Nanobody variants against a bacterial phosphatidylethanolamine-binding protein

Target, bacterial phosphatidylethanolamine-binding protein: MTIKSPAFEQNQSIPVLYTCEGDDINPSLVFSDIPENTKSLALIMSDPDAPRGTFTHWLIWNISPELTEIEENEWPEGAEQGLNDGGSLGYMGPCPGQGIHHYHFTLYALSKKLDVNSNIKKEGLEREIETCLIEKAELMGLYRRQN

Starting nanobody (VHH), numbered sequentially along the chain: QVQLQESGGGLVQAGGSLRLSCAASERILSFAAMGWFRQGPGKEREFAAAITIFYGKTYYADSVKGRFTISRDNDKNTVYLQMNSLKPDDTAVYYCAASLENLGPKYREPKYADYWGQGTQVTVSS

The two are predicted to dock like this:
Amino acid sequence: MTIKSPAFEQNQSIPVLYTCEGDDINPSLVFSDIPENTKSLALIMSDPDAPRGTFTHWLIWNISPELTEIEENEWPEGAEQGLNDGGSLGYMGPCPGQGIHHYHFTLYALSKKLDVNSNIKKEGLEREIETCLIEKAELMGLYRRQN
Amino acid sequence: QVQLQESGGGLVQAGGSLRLSCAASERILSFAAMGWFRQGPGKEREFAAAITIFYGKTYYADSVKGRFTISRDNDKNTVYLQMNSLKPDDTAVYYCAASLENLGPKYREPKYADYWGQGTQVTVSS
Repeated sequence: MTIKSPAFEQNQSIPVLYTCEGDDINPSLVFSDIPENTKSLALIMSDPDAPRGTFTHWLIWNISPELTEIEENEWPEGAEQGLNDGGSLGYMGPCPGQGIHHYHFTLYALSKKLDVNSNIKKEGLEREIETCLIEKAELMGLYRRQN
Repeated sequence: QVQLQESGGGLVQAGGSLRLSCAASERILSFAAMGWFRQGPGKEREFAAAITIFYGKTYYADSVKGRFTISRDNDKNTVYLQMNSLKPDDTAVYYCAASLENLGPKYREPKYADYWGQGTQVTVSS
């Protein structure tokens, strides 16, 4: 299983469009080689370099295993989004205070659909994922504030 | 249940100013964005301005850019629209709106707003 973006390569800079200095929208993400017995996908975007501990930028789950792409500024029909650490639902783009931060997009293939509420935090979602995890894959992008 | 309450509308002469307020029944940090739409006589509801709550980024319709300023006060759970250099074409019912999700450019589209206020009338006389 792989996760890639047409907008940036593994270990490369995330374009400004997808950040607080741009439109603050999710990039397009492409999934490949999804395990055959997958019943749902989940995605967690996080920044472990944030000064108060890991900052959760995006929680999304119950993505169809037949889905091969999340399009730019979209989320899939039937998928559920949780609260980012800014307090809103869905994607919150990179906005590091200082230095280069590492933004991890972790894709999880699950053997079941999850029954959790939208108030779930990253740690709680990870615990639910661990009960039914088939495979995980990661895409990492970099960002430094330009202004 | 989230409630949005507009105030500050009224009658003003062309070239004048008004300040609209939108008070939320919950902490506005619970929203990704808040903003203002307007509906003039015989017209469809159109976007005027929006502000992202966490980052404070502002967006304006071309028709109001440079004349209107949107701002927020998180402590008062309130968003403001300062309207200067008002024109008769600014006559409309002004609606406060809030969105739970980050919408980017979609803040301009009424169908993506999750909550609406009741509206406040602004009338600009020539």

All structures and binding effects described here were computed, not measured.

1. The binder with A32Q and F54Y was predicted to bind less avidly than its parent, the starting design. A32 in CDR1 had grazed target S88, and F54 in CDR2 had rested against target G86 and M92. The variant could not be placed reliably, so the cost could have come from either the added bulk at 32 or the hydroxyl at 54.

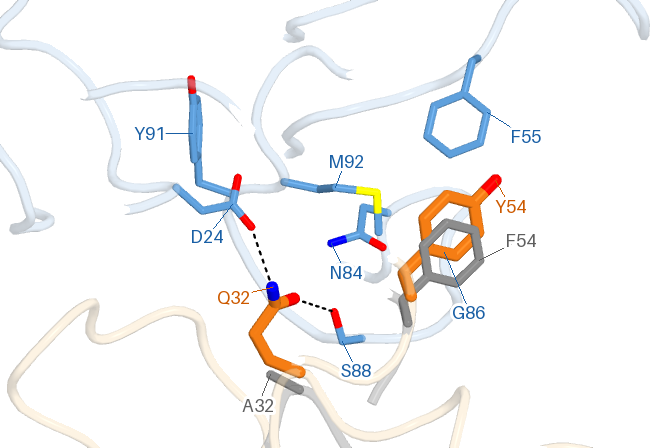
F54Y and A32Q with target G86, S88 and M92, showing old side chains in gray, new ones in orange and target residues in blue. Here and below, any dashes link polar atoms that lie close in one sampled model; only those that persist from model to model count as bonds in the text.

2. The predicted effect of Y55F, Y59F and L100M on affinity was detrimental. Binder Y55 had hydrogen-bonded to the target G93 backbone, Y59 had brushed target G22 and D23, and L100 had met target L89 through packing and a backbone hydrogen bond. Losing the Y55 hydroxyl was a plausible cause, but no dependable pose emerged.

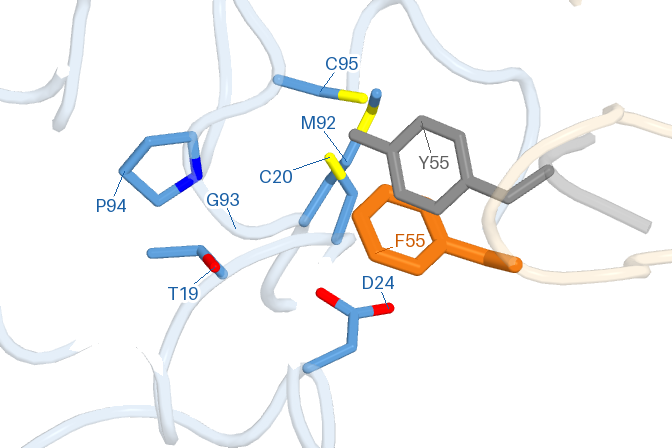
Y55F with target C20, D24, M92, G93 and C95.

3. The binder with K57F, N102I and K106S was a weaker predicted hit than the parent. K57 had hydrogen-bonded to target G22, N102 to target D24 and Y91, and K106 to target N73, alongside a salt bridge to target E74. The variant's placement was uncertain, but its new side chains seemed ill-suited to these polar partners.

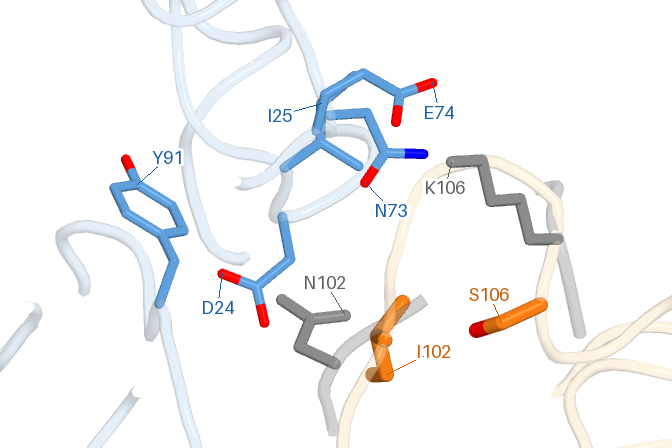
N102I and K106S laid onto the parent's pose, with target D24, N73, E74 and Y91.

4. The computed effect of S30H and K106Y on binding was detrimental. Binder S30 had only skimmed target G87 and S88, whereas K106 had paired with target E74. Removing that positive charge may have mattered more, though no reliable pose was available to support this.

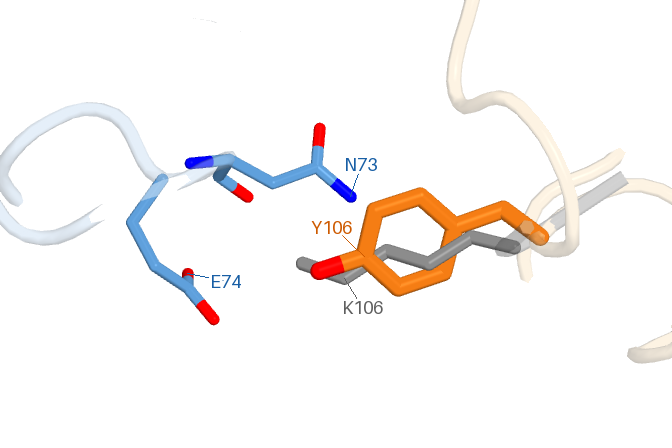
K106Y laid onto the parent's pose, with target N73 and E74.

5. The binder with K57R and L100A was expected to bind less avidly than the parent. Arginine could in principle still donate a hydrogen bond to the target G22 backbone, while alanine offered less nonpolar surface to target L89. The binding geometry was unresolved, and neither substitution could be singled out.

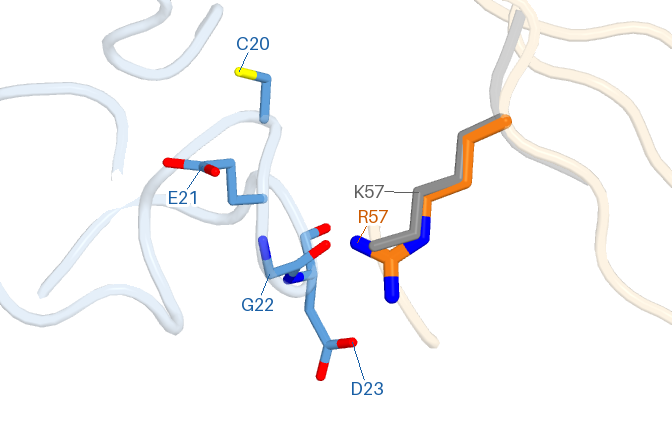
K57R laid onto the parent's pose, with target E21, G22 and D23.

6. The predicted effect of L103G on affinity was strongly beneficial. This CDR3 position kept its backbone hydrogen bond to target N73, while binder N102 gained a backbone hydrogen bond with target L89 and packing against target Y91. Glycine may have let this version of the loop settle more closely. The variant became the parent.

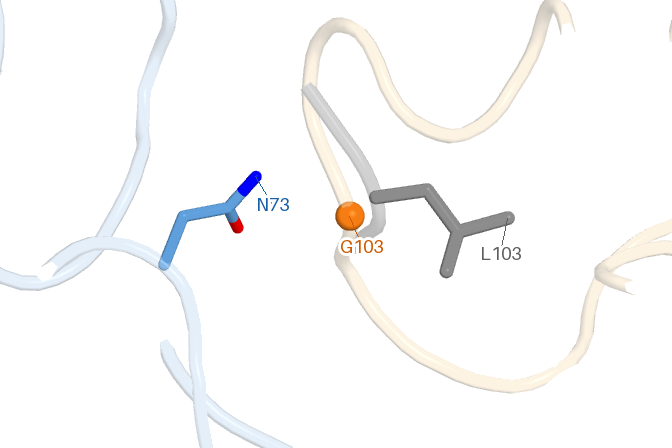
L103G with target N73.

7. The binder with Y55F alone was a far weaker predicted hit than the parent. Phenylalanine still lay against target C20, D24, M92 and C95, but the hydrogen bond to the target G93 backbone disappeared. Since only a hydroxyl was removed, the site appeared to need a polar group as well as packing.

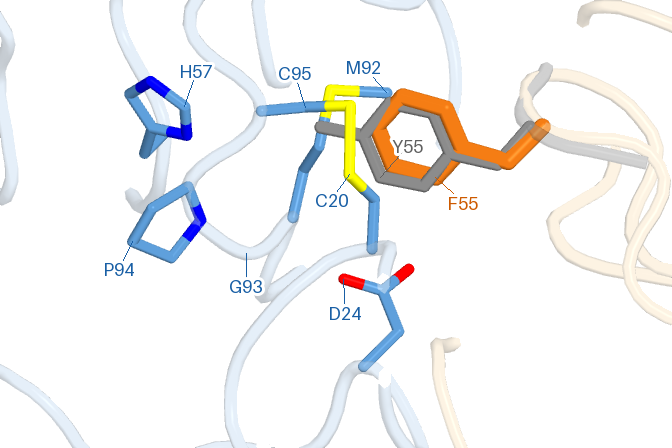
Y55F with target C20, D24, M92, G93 and C95.

8. The computed effect of F31L on binding was neutral. Both side chains made only glancing contact with target S88, consistent with a peripheral role for this CDR1 position. The parent was retained.

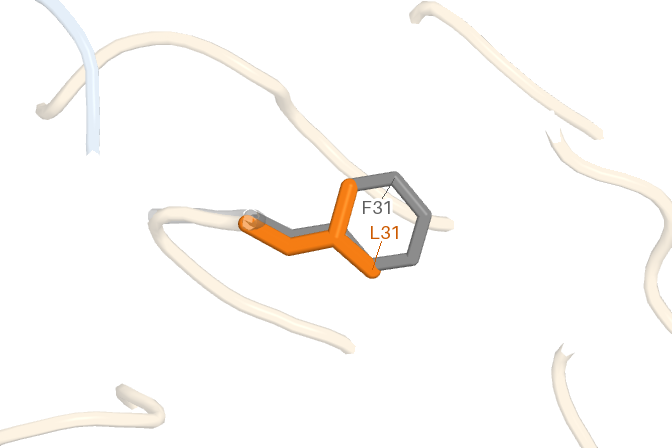
F31L, with no target residue close enough to be drawn.

9. The binder with E101V, G103L and G104L was predicted to bind far less avidly than the parent. E101 had leaned on target W75 and L89, G103 had bonded to target N73, and G104 had lightly touched target D23, I25 and N73. Replacing adjacent glycines with leucines may have crowded or stiffened CDR3, although the variant gave no trustworthy pose.

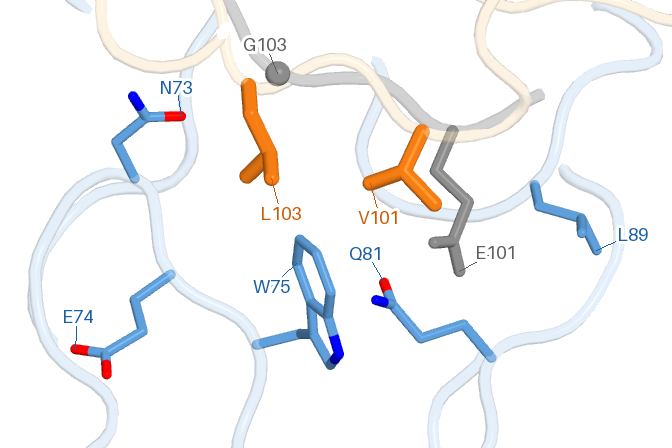
E101V and G103L with target N73, W75 and L89.

10. The predicted effect of L29D, Y59F and Y112V on affinity was strongly detrimental. Binder position 112 lost its packing against target W75, position 59 lost its light touch on target D23, and D29 remained marginal beside target G86 and G87. The lost aromatic packing was a plausible contributor but was not tested alone.

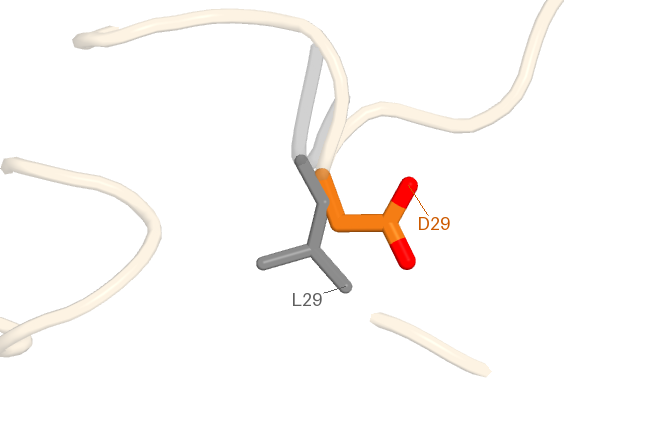
L29D, with no target residue close enough to be drawn.

11. The binder with L29E and Y55R was a far weaker predicted hit than the parent. L29 had skirted target G86 to S88, while Y55 had sat among target C20, D24, M92 and C95 and bonded to G93. With no reliable placement of the variant, the contacts did not explain the loss.

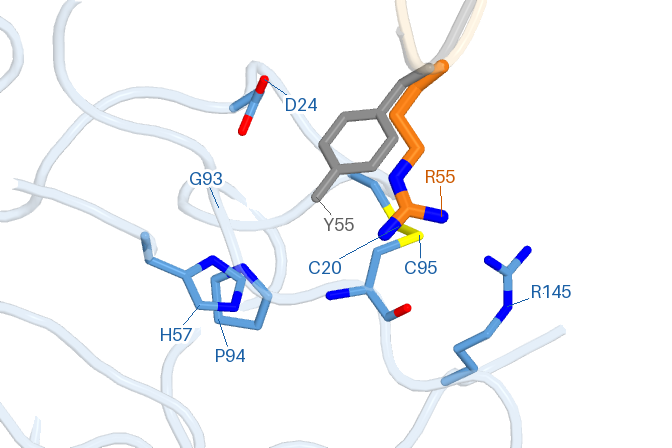
Y55R laid onto the parent's pose, with target C20, D24, G93 and C95.

12. The computed effect of F31L, Y55R and E101Y on binding was favorable. Binder R55 kept the bond to target G93 and the packing against C20, M92 and C95, and added a salt bridge to target D24. Binder Y101 covered target W75 and L89 and also reached Q81, while binder L31 stayed peripheral. Elsewhere, binder N102 gained a hydrogen bond to target S88, and L100 lost its backbone bond with target L89. Charge pairing and broader packing may both have helped, though variant 11 showed that Y55R did not guarantee a gain. All three substitutions were carried forward.

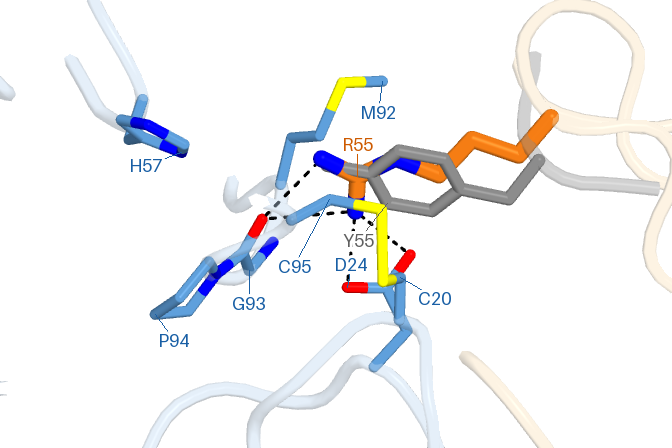
Y55R with target C20, D24, M92, G93 and C95.

13. The binder with L29E and N102Q was expected to bind more avidly than the parent. E29 still only brushed target G86 to S88. Q102 kept the hydrogen bond to target S88 and the backbone pairing with target L89, gave up other bonds to the L89 and Y91 backbones, and packed against target G90 as well as Y91. The longer amide may have fitted better, but its effect was not isolated. This variant became the parent.

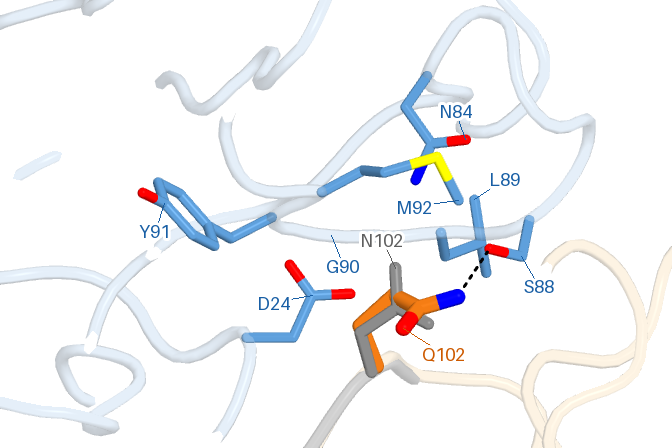
N102Q with target S88, L89, G90 and Y91.

14. The predicted effect of R55Y, Y101Q and Q102N on affinity was strongly detrimental. Binder position 55 lost the salt bridge to target D24, 101 traded packing against target Q81 for a hydrogen bond, and 102 lost contact with target G90 while regaining a bond to Y91. The added hydrogen bonds apparently did not make up for the lost charge and packing.

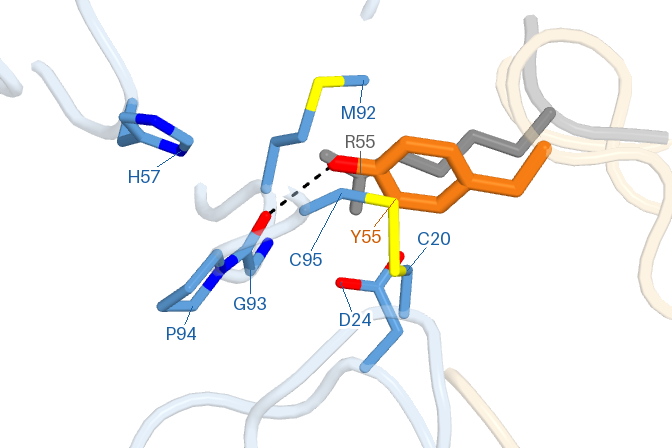
R55Y with target C20, D24, M92, G93 and C95.

15. The binder with S30D and Y59I was a far weaker predicted hit than the parent. D30 grazed only target G87, and I59 lost the tyrosine's light contact with target D23. The pose shifted, breaking the contacts of binder Y101 with target Q81, G103 with target N73, and K106 with target E74. One or both peripheral positions may therefore have helped orient the binder.

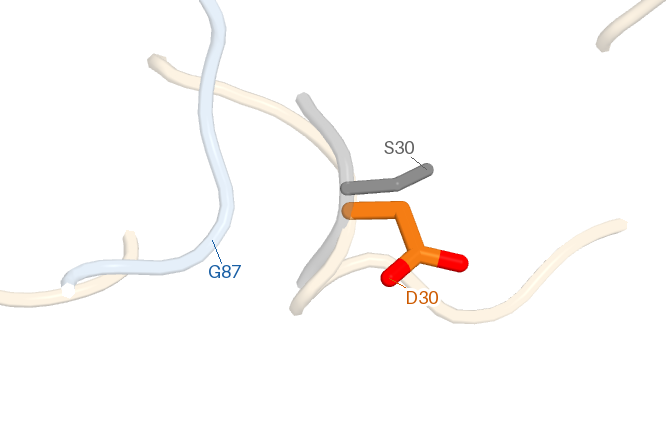
S30D with target G87.

16. The computed effect of G103L on binding was neutral. Leucine kept the backbone bond to target N73 and added packing against target W75. The large advantage of glycine in variant 6 thus seemed to depend on the surrounding sequence, which had since changed. The parent kept G103.

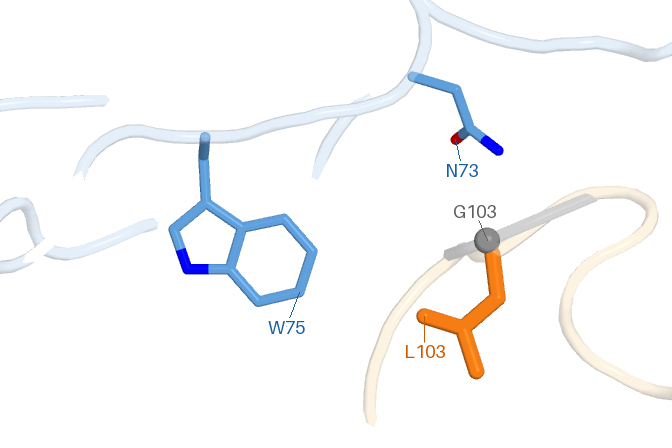
G103L with target N73 and W75.

17. The binder with R55Y, Y101R and G103L was predicted to bind far less avidly than the parent. Y55 lacked the salt bridge to target D24, and R101 no longer packed against target Q81. New contacts of binder L103 with target W75, binder F54 with target F55, and binder Y59 with the target D23 backbone did not compensate. Because G103L alone was neutral, the loss probably arose at 55, 101 or both.

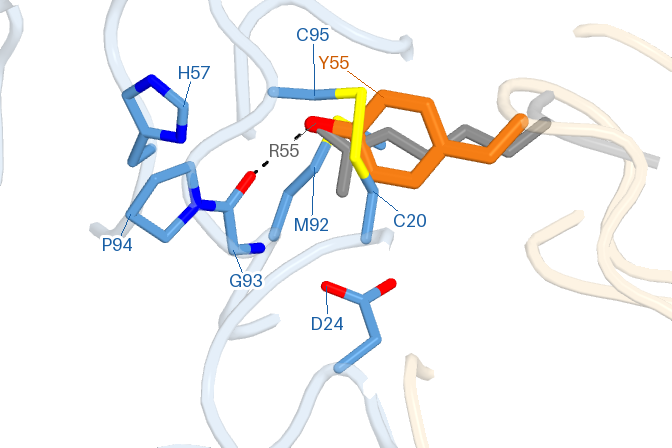
R55Y with target C20, D24, M92, G93 and C95.

The best design was variant 13, which carried L29E, F31L, Y55R, E101Y, N102Q and L103G. It had a confidently modelled interface and was predicted to bind far better than the starting nanobody.

Final sequence: QVQLQESGGGLVQAGGSLRLSCAASERIESLAAMGWFRQGPGKEREFAAAITIFRGKTYYADSVKGRFTISRDNDKNTVYLQMNSLKPDDTAVYYCAASLYQGGPKYREPKYADYWGQGTQVTVSS

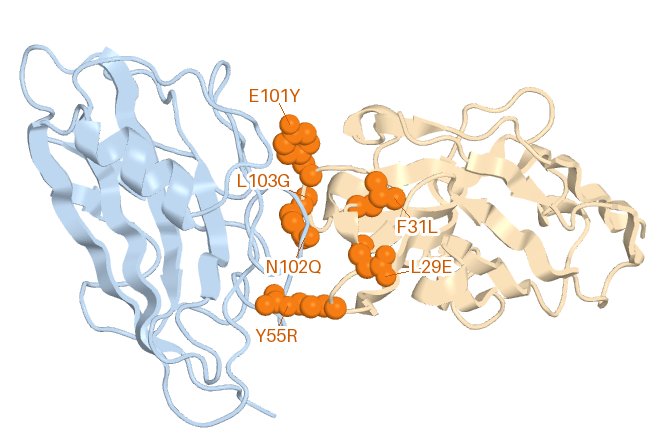
The final complex, with the target in pale blue, the binder in pale orange and side chains that differ from the start as orange spheres.

In CDR2, the predictions favored a side chain at 55 that both packed against target C20, M92 and C95 and donated a hydrogen bond to G93. Tyrosine and arginine did so, and arginine also paired with target D24, though it improved the design only in combination. Binder F54 supplied aromatic packing and K57 a bond to target G22.

In CDR3, they favored an aromatic residue at 101 across target W75, Q81 and L89, glutamine at 102 along target S88 to Y91, and lysine at 106 beside target E74, with binder P105 resting on target D23. Position 103 bonded through its backbone, and glycine there matched or beat leucine, depending on context.

The clearest change to avoid was removing the hydrogen-bond donor at 55. Combined substitutions also argued, less directly, against losing the charge at 106, placing bulky residues at both 103 and 104, or replacing the binder's tyrosines at 59, 101 and 112. Light contact did not make a position safe to change: the predictions tolerated L31 and, in one combination, E29, but strongly disfavored S30D with Y59I.